# Fitting an antibody to the OmpA-like domain of motility protein B

How can one binder cover a greasy surface and also suit the polar groups around it? This site on the OmpA-like domain of motility protein B, from Escherichia coli O157:H7, sets the aliphatic side chains of a helix and nearby strands beside loops bearing amides, charges and exposed backbone.

Target sequence: LRIQIIDSQNRPMFRTGSADVEPYMRDILRAIAPVLNGIPNRISLSGHTDDFPYASGEKGYSNWELSADRANASRRELMVGGLDSGKVLRVVGMAATMRLSDRGPDDAVNRRISLLVLNKQ

Starting antibody Fv: VH: QVQLVQSGAEVKKPGSSVKVSCKASGYNFAINLVSWVRQAPGQGLEYLGYIIPILNLINYNDKFKGRVTITADKSTSTAYMELSSLRSEDTAVYYCARPSKKDLGVSFAVWGQGTMVTVSS VL: DVVMTQSPLSLPVTLGQPASISCRSSQSLVTSNGNTQLYWFQQRPGQSPRRLIYKASNRASGVPDRFSGSGSGTDFTLKISRVEAEDVGVYYCMQAVEVPLTFGQGTKLEIK

Backbone model:
């Protein structure tokens, strides 16, 4: 079972090139963390980027690293909100491989987190 | 204090669809999950699924996968459950339910009044 | 799926006497953080279900203290210390350790 976090106004969760969670999304993640503790499912967190190439001024930092950093930043916000440590099964960086629907590849809504809700293992 | 008010009884023909509403008041609808359960006449309780509205995070009972659609409208604080391709065995009272402040999980602390759906030819 | 088995399915009781309902699960209902995801509900005739007990032994708000829950692992019991006329109805156990959430068959409590 796969679920994506999509704001009803399609606001981006991150600015271009940043792993900093936008303030509105930080508040949501912290508020939802105790609710996530109460479902019987464990979760997988995936980070995503738009298709805009990340300038590699530093060795080995790409959209792969950025997306992984976004997933970890979001995990940390969930932990601040009280998420149980055993709730997260894995954290995954997806780069730009999973863009949303028919939005453009550079659309800001692709800078997002998705949750995979696991029924079993 | 907290109320879940469901839409009225429905009589439907086999093969059609029904959409039951559940209007919430007295709590933060967007971040709290809403669950759906049904009860056929003289029978026990059967889980259909849940939604966490702000995340559009939805879990379905696989028994009903493909026939049940659960949605929420945050602006009206209303959850919906739609069951398609109705059969006579879908005749049941359909309930929505939510957790309490003391147990935020899928705990069915507060129940709606129920919606009778009758499927007959 | 976790199978929940209640016994008895029919429970006639004399007013003022104790009642005991058993619920057994096909697997442990204890989560990794030590919580037991077992719930008890009461459904009076013609009404919506009402939660009585959450997490095996915690009485829900507004539930009389004559109701108590106990048990661990896979075996659970709901007890009513002194049955009253208003206790007539069907009682269900439910697990929330994994999806799909599953209920016991129900125990119909009647005054004889």
């Amino acid at each position: 079972l796969r679920i994506q976090i999509i704001d009803s106004q399609n606001r981006p969760m991150f600015r271009t090139g940043s792993a900093d969670v936008e303030p509105y999304m930080r508040d949501i993640l912290r508020a939802i963390a105790p609710v996530l503790n109460g479902i019987p499912n464990r979760i997988s967190l995936s980070g995503h980027t738009d298709d805009f190439p990340y300038a590699s001024g530093e060795k080995g930092y790409s959209n792969w690293e950025l997306s992984a950093d976004r997933a970890n930043a979001s995990r940390r916000e969930l932990m601040v909100g009280g998420l149980d440590s055993g709730k997260v099964l894995r954290v995954v960086g997806m780069a730009a491989t999973m863009r949303l629907s028919d939005r453009g590849p550079d659309d800001a809504v692709n800078r997002r987190i998705s949750l995979l809700v696991l029924n079993k293992q | 204090q907290v109320q879940l008010v469901q839409s009225g009884a429905e009589v439907k023909k086999p093969g059609s669809s029904v959409k039951v509403s559940c209007k919430a008041s007295g709590y933060n609808f967007a971040i709290n999950l809403v669950s759906w359960v049904r009860q056929a006449p003289g029978q026990g309780l059967e889980y259909l699924g849940y939604i966490i509205p702000i995340l559009n995070l939805i879990n379905y009972n696989d028994k009903f996968k493909g026939r049940v659609t659960i949605t929420a409208d945050k602006s009206t604080s209303t959850a919906y459950m739609e069951l398609s391709s109705l059969r006579s065995e879908d005749t049941a009272v359909y309930y929505c339910a939510r957790p309490s402040k003391k147990d935020l999980g899928v705990s069915f602390a507060v129940w709606g009044q129920g919606t009778m759906v009758t499927v007959s030819s | 799926d976790v199978v929940m088995t209640q016994s008895p399915l029919s429970l006639p009781v004399t007013l003022g006497q104790p009642a005991s309902i058993s619920c057994r699960s096909s697997q442990s209902l204890v989560t990794s953080n030590g919580n037991t995801q077992l719930y008890w509900f009461q459904q009076r005739p013609g009404q919506s279900p009402r939660r009585l007990i959450y997490k095996a032994s915690n009485r829900a708000s507004g539930v009389p203290d004559r109701f108590s829950g106990s048990g661990s692992g896979t075996d659970f019991t709901l007890k009513i210390s002194r049955v009253e006329a208003e206790d007539v109805g069907v009682y269900y156990c439910m697990q929330a350790v994994e999806v799909p959430l599953t209920f016991g068959q129900g125990t119909k409590l009647e005054i004889k």

Every structure and effect here comes from comparing computed models of the interface, and nothing is measured. H: and L: mark the antibody's heavy and light chains, and residues without a prefix belong to the target. Numbering runs sequentially along each chain.

At the start, CDR-H2 lies against I28, I32, V35 and I39, CDR-H3 meets P34 and G38, and the light chain reaches P40, D84 and the C-terminal tail. Each round mutates the current lead, which is initially this design.

## The helix face and the P40 loop

Problem 1: Is H:I31L + L:V99L predicted to weaken the interaction with the target?

Solution: No, the modelled interaction is essentially unaffected, and neither mutation is kept. H:L31 rests against A31 as the isoleucine does. In CDR-L3, L:L99 holds on to P40 but gives up the valine's contacts with N41 and N119. The antibody also repositions, and new CDR-H2 contacts with Q4 and I6 may offset the losses.

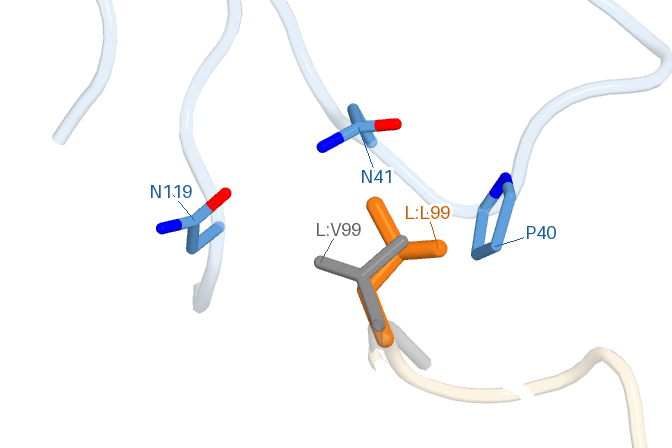
L:V99L is shown with the old side chain gray, the new one orange, and target residues P40, N41 and N119 blue. Dashes in these pictures mark polar contacts in a single prediction; the text goes by what most predictions agree on, which may be fewer bonds.

Problem 2: Is L:V97W tolerated without loss of predicted affinity?

Solution: Yes, with computed affinity about unchanged, so the starting design remains the current lead. This CDR-L3 valine only grazes P40, whereas tryptophan reaches Q121. That residue ends the target chain and may be too mobile to offer much.

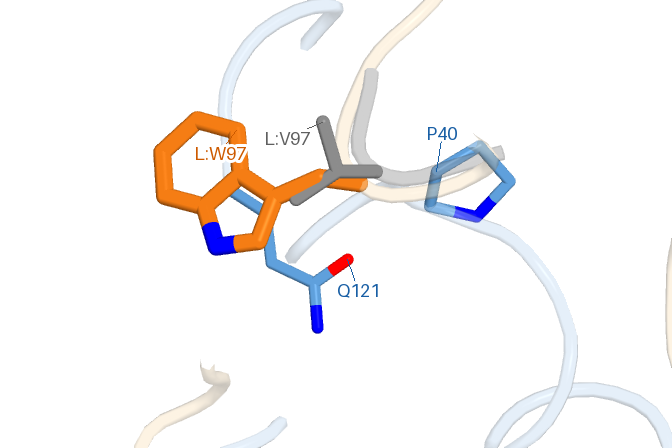
L:V97W is shown with P40 and Q121.

Problem 3: Is it true that H:I54L + L:A96W would leave predicted binding unaffected?

Solution: No, predicted binding drops, and the pair is discarded. H:L54 retains the contact with I28. L:W96 replaces an alanine that hardly reaches P40, spreading over G38, I39 and P40 and hydrogen bonding to the G38 backbone, while H:V106 loses I39. The ring may crowd CDR-H3, but the two mutations' effects cannot be separated.

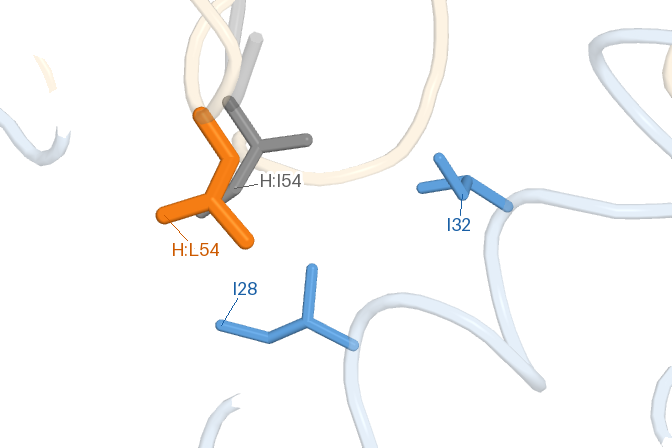
H:I54L is shown with I28 and I32.

Problem 4: Does H:L104N weaken the modelled interaction?

Solution: Yes, it is predicted to weaken slightly, so leucine stays. This CDR-H3 leucine sits against P34, while asparagine only brushes P34 and G38. The antibody settles differently, losing the hydrogen bond from H:Y50 to N41 and contacts with I5 and V117. A polar amide is probably a poorer partner for proline's hydrocarbon ring.

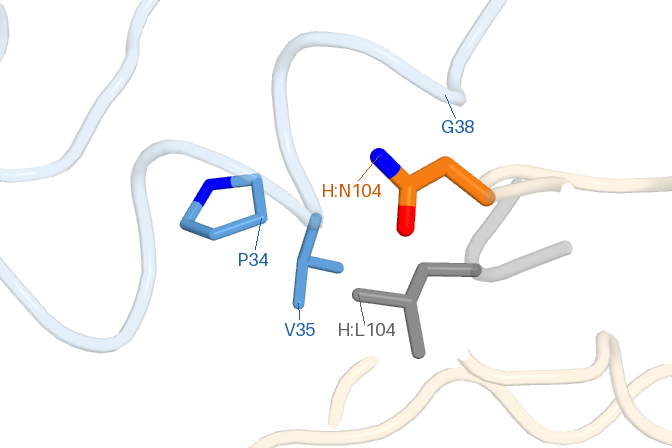
H:L104N is shown with P34, V35 and G38.

## CDR-H2 and the CDR1 loops

Problem 5: Is H:L55I tolerated without loss of computed affinity?

Solution: Yes, and predicted affinity even improves, making this the current lead. In CDR-H2, leucine touches I5 and I32; isoleucine keeps only I32, and H:Y60 picks up R2. These contacts do not readily explain the gain. Isoleucine branches at its beta carbon, next to the backbone, which may steady the loop against the helix.

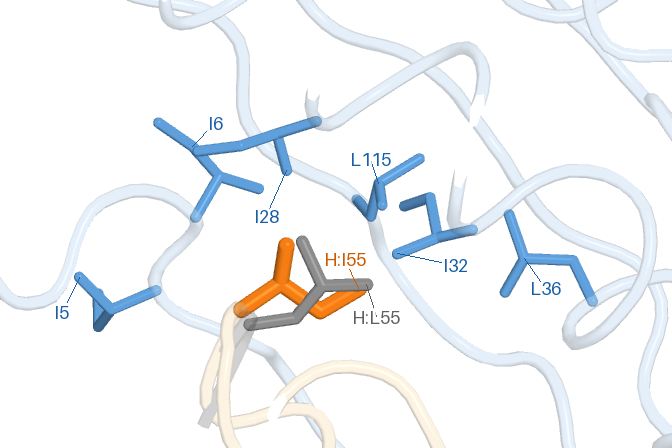
H:L55I is shown amid I5, I6, I28, I32, L36 and L115.

Problem 6: Is it true that L:Q37K would leave modelled binding unaffected?

Solution: Yes, predicted binding is essentially unaffected, and the mutation is set aside. The CDR-L1 glutamine has no consistent target contact, and lysine merely skims G38, finding no acidic partner there. Elsewhere, H:L57 trades V117 for I3 and I39, and H:V106 loses its backbone hydrogen bond to G38.

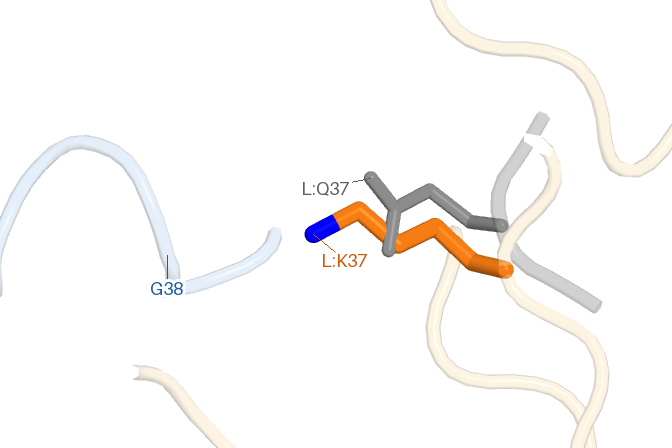
L:Q37K is shown with G38.

Problem 7: Is H:I55V expected to weaken the interaction?

Solution: No, the computed interaction is about the same, and isoleucine stays. Valine keeps I32 and adds I6. Being smaller but also beta-branched, it supports the idea that shape near the backbone matters more here than bulk.

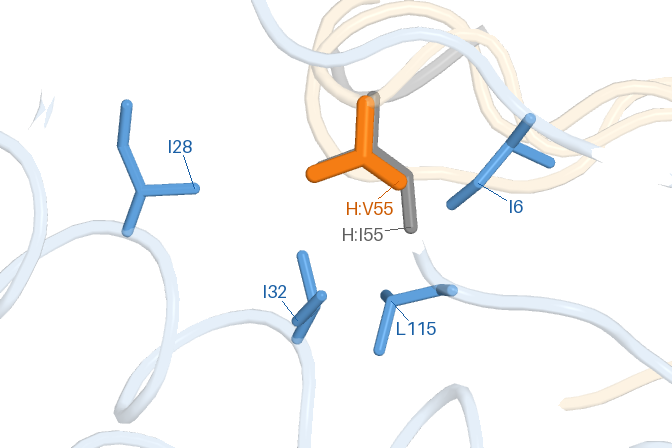
H:I55V is shown with I6, I28, I32 and L115.

Problem 8: Is H:L33Y + L:E98I tolerated without loss of predicted affinity?

Solution: No, the predicted loss is large, and both are dropped. H:L33 in CDR-H1 scarcely meets V35 and I39, but tyrosine presses on both and hydrogen bonds to the V35 backbone. L:I98 touches Q121 and removes a charge that pairs with K120 in the starting design. The antibody moves, parting H:Y50 from I39 and N41, and H:I52 from V35. The added bulk, the missing charge or both could be responsible.

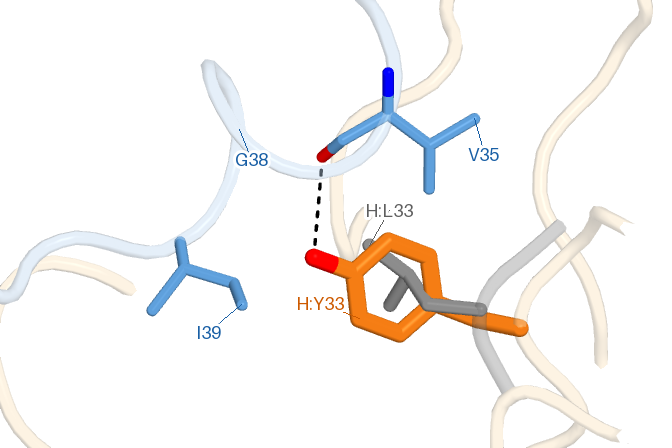
H:L33Y is shown with V35, G38 and I39.

## The target's C-terminal tail and D84

Problem 9: Is it true that L:V97W, now alongside H:I55, would leave predicted binding unaffected?

Solution: Yes, modelled binding hardly changes, and the current lead stands. Tryptophan again exchanges a faint touch on P40 for Q121, this time with a backbone hydrogen bond. CDR-H2 gains hydrogen bonds to S8, while L:N33 loses its bond to D84.

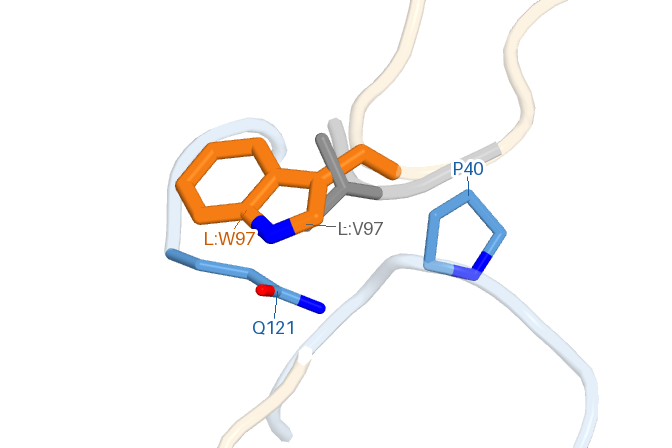
L:V97W is shown beside P40 and Q121.

Problem 10: Does L:V97W + L:V99H weaken the computed interaction?

Solution: No, the predicted interaction tightens, and both mutations join the current lead. L:W97 meets Q121 as in round 9. Where valine simply rests against P40, N41 and N119, L:H99 lies on P40 and N119 and forms backbone hydrogen bonds with both and with K120. The framework residue L:D1 gains a salt bridge to K120.

Since L:V97W alone is neutral, histidine appears to make the difference, though it may need the tryptophan. Its ring may seat the loop so that the backbones can pair.

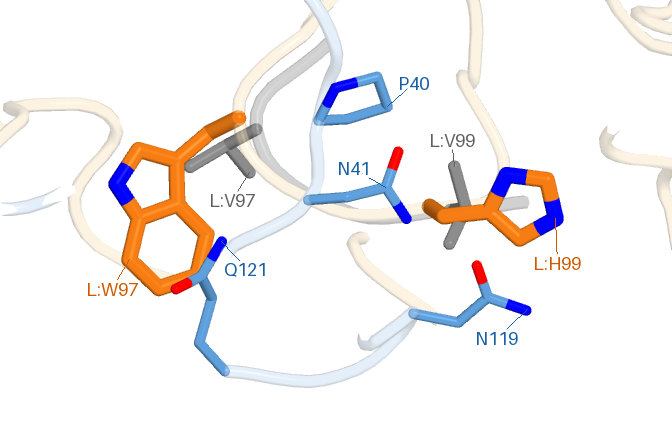
L:V97W + L:V99H is shown with P40, N41, N119 and Q121.

Problem 11: Is H:G105S + L:N33D tolerated without loss of modelled affinity?

Solution: Yes, predicted affinity holds about level, and neither is adopted. Like the glycine it replaces in CDR-H3, H:S105 only brushes G38. In CDR-L1, L:D33 swaps a hydrogen bond to D84 for a like charge beside it. Water at the interface's edge may soften the repulsion.

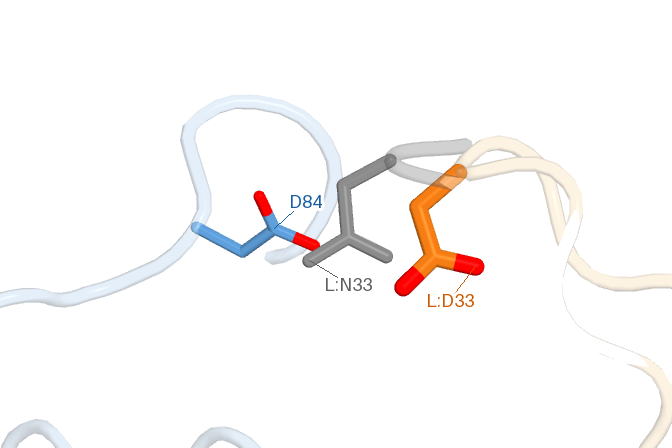
L:N33D is shown with D84.

Problem 12: Is it true that L:N33Y would leave computed binding unaffected?

Solution: Yes, binding is predicted to be much the same, so asparagine remains. Tyrosine likewise touches D84 and hydrogen bonds to it, apparently gaining nothing from its size. L:W97 loses Q121 with no evident net cost.

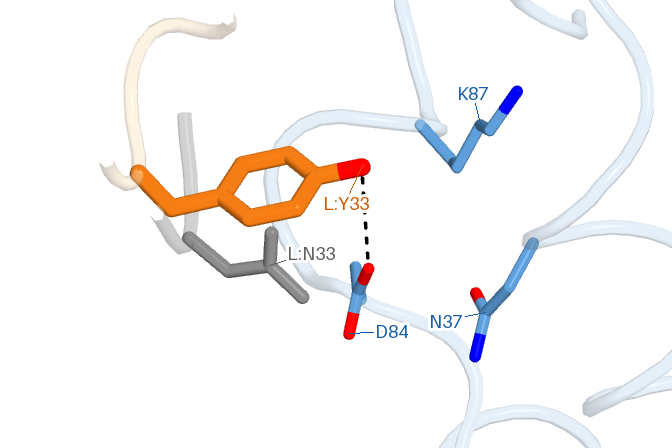
L:N33Y is shown with N37, D84 and K87.

## CDR-H2 between helix and strands

Problem 13: Is H:I54V predicted to weaken the interaction?

Solution: No, the modelled interaction is essentially unaffected, and the current lead keeps isoleucine. Valine still reaches I28 and adds a backbone hydrogen bond to S8, suggesting that isoleucine's extra carbon is dispensable.

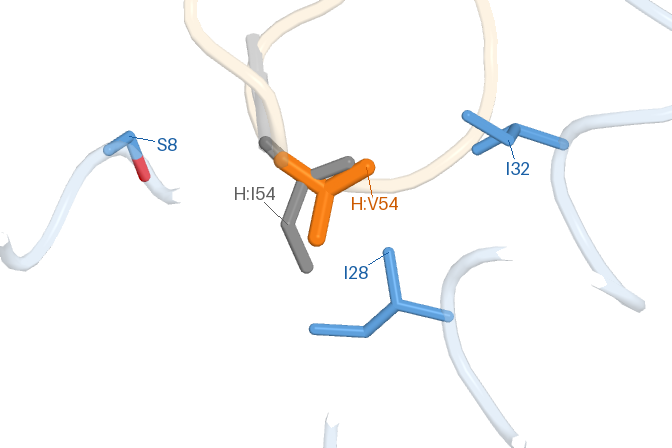
H:I54V is shown with S8, I28 and I32.

Problem 14: Is H:N59V tolerated without loss of predicted affinity?

Solution: Yes, computed affinity is about unchanged, though the mutation is not carried forward. Asparagine touches the target's L1 and hydrogen bonds to N119, whereas valine leans on V117 in a strand. A nonpolar contact seems able to stand in for the polar one.

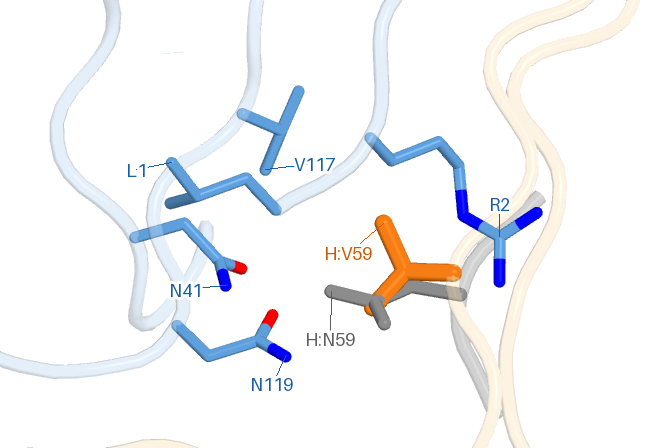
H:N59V is shown with target residues L1, R2, N41, V117 and N119.

Problem 15: Is it true that H:N59A would leave modelled binding unaffected?

Solution: No, predicted binding dips slightly, so asparagine stays. Alanine hardly reaches the target's L1 and offers neither asparagine's hydrogen bond nor valine's packing, probably because it is too short. H:D62 picks up N119, but L:E98 loses Q121 and L:H99 loses its bond to K120.

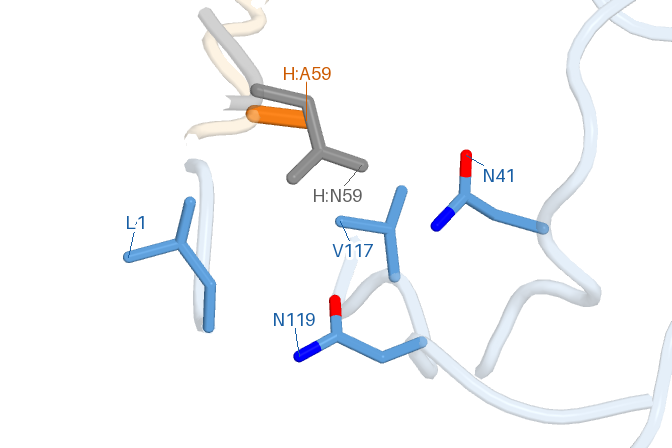
H:N59A is shown with target residues L1, N41, V117 and N119.

## CDR-L3

Problem 16: Does L:W97Y weaken the modelled interaction?

Solution: No, the predicted interaction is about the same, and tryptophan is retained. Tyrosine reproduces both the packing and the backbone hydrogen bond with Q121, so either ring seems to serve. Contacts elsewhere with A31, D84 and K120 lapse without a clear penalty.

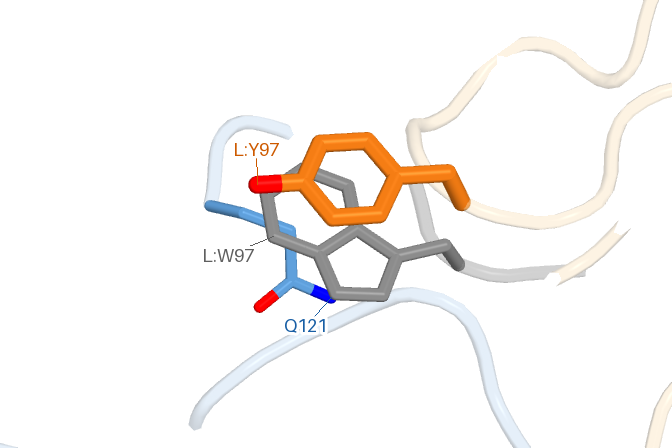
L:W97Y is shown with Q121.

Problem 17: Is L:H99L tolerated without loss of computed affinity?

Solution: No, predicted affinity is lost, and the mutation is rejected. Leucine touches only P40, as in round 1, forfeiting histidine's contact with N119 and its backbone hydrogen bonds. H:Y50 also loses its bond to N41. Hydrophobicity alone appears insufficient to hold this loop against the tail.

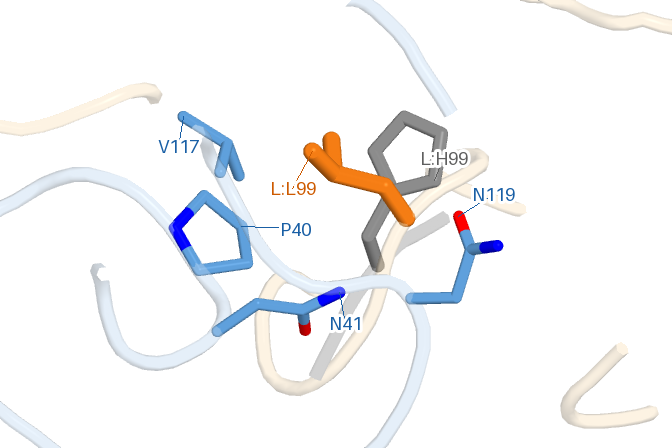
L:H99L is shown with P40, N41, V117 and N119.

Problem 18: Is it true that L:H99F would leave predicted binding unaffected?

Solution: No, computed binding rises slightly, and this becomes the current lead. Phenylalanine lies against P40 and N119 and preserves the backbone hydrogen bonds to N119 and K120, though not to P40. H:I55 gains I6, and H:L57 moves from I3 to Q4 and L115. Taken with the valine and leucine results, this suggests that a flat ring matters more than histidine's nitrogens.

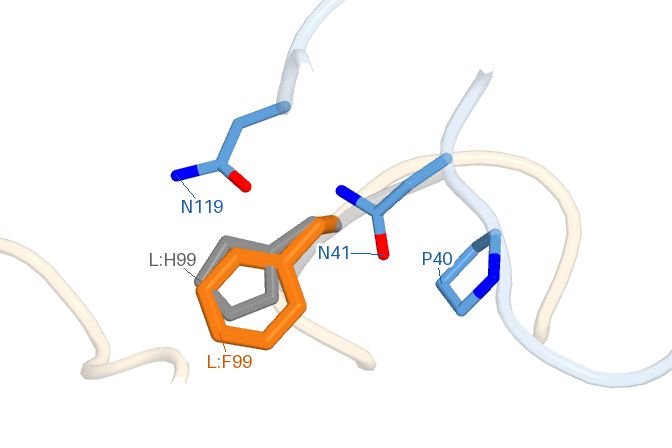
L:H99F is shown with P40, N41 and N119.

## The interface as a whole

The best design overall carries H:L55I + L:V97W + L:V99F. It is predicted to bind far better than the start, with moderate confidence in the modelled interface.

Final sequence: VH: QVQLVQSGAEVKKPGSSVKVSCKASGYNFAINLVSWVRQAPGQGLEYLGYIIPIINLINYNDKFKGRVTITADKSTSTAYMELSSLRSEDTAVYYCARPSKKDLGVSFAVWGQGTMVTVSS VL: DVVMTQSPLSLPVTLGQPASISCRSSQSLVTSNGNTQLYWFQQRPGQSPRRLIYKASNRASGVPDRFSGSGSGTDFTLKISRVEAEDVGVYYCMQAWEFPLTFGQGTKLEIK

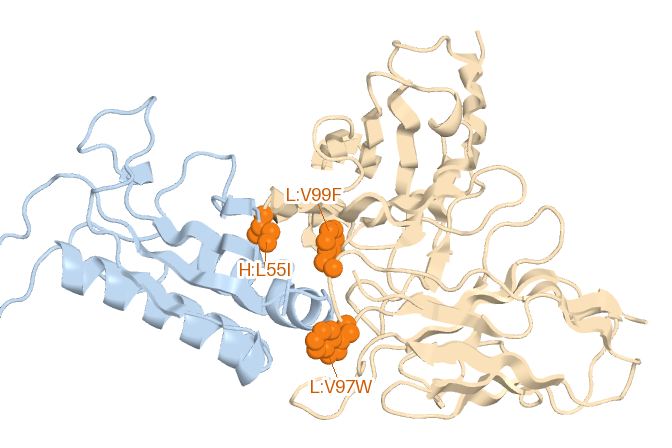
The whole final complex is shown with the target pale blue, the antibody pale orange, and side chains that differ from the start as orange spheres.

What does this target want from a binder? Over the helix and strands, the predictions favor aliphatic side chains: H:I52 on V35, isoleucine or valine at H:54 on I28, a beta-branched residue at H:55 on I32, H:L57 on L115 and V117, and H:L104 on P34. H:Y50 and the H:V106 backbone supply hydrogen bonds to N41 and G38.

Toward the tail, they favor an aromatic ring at L:99 against P40 and N119, with its backbone bonded to the target. L:E98 and L:D1 pair with K120. There is more latitude at L:97 (tryptophan or tyrosine), H:59 (asparagine or valine) and L:33.

The predictions disfavor leucine in place of the L:99 ring and, mildly, asparagine at H:104 or alanine at H:59. They also disfavor H:I54L + L:A96W and especially H:L33Y + L:E98I. Each pair puts a large ring near I39, and although neither ring is tested alone, both cases suggest that new contacts are a poor bargain when they disturb the heavy chain's existing fit.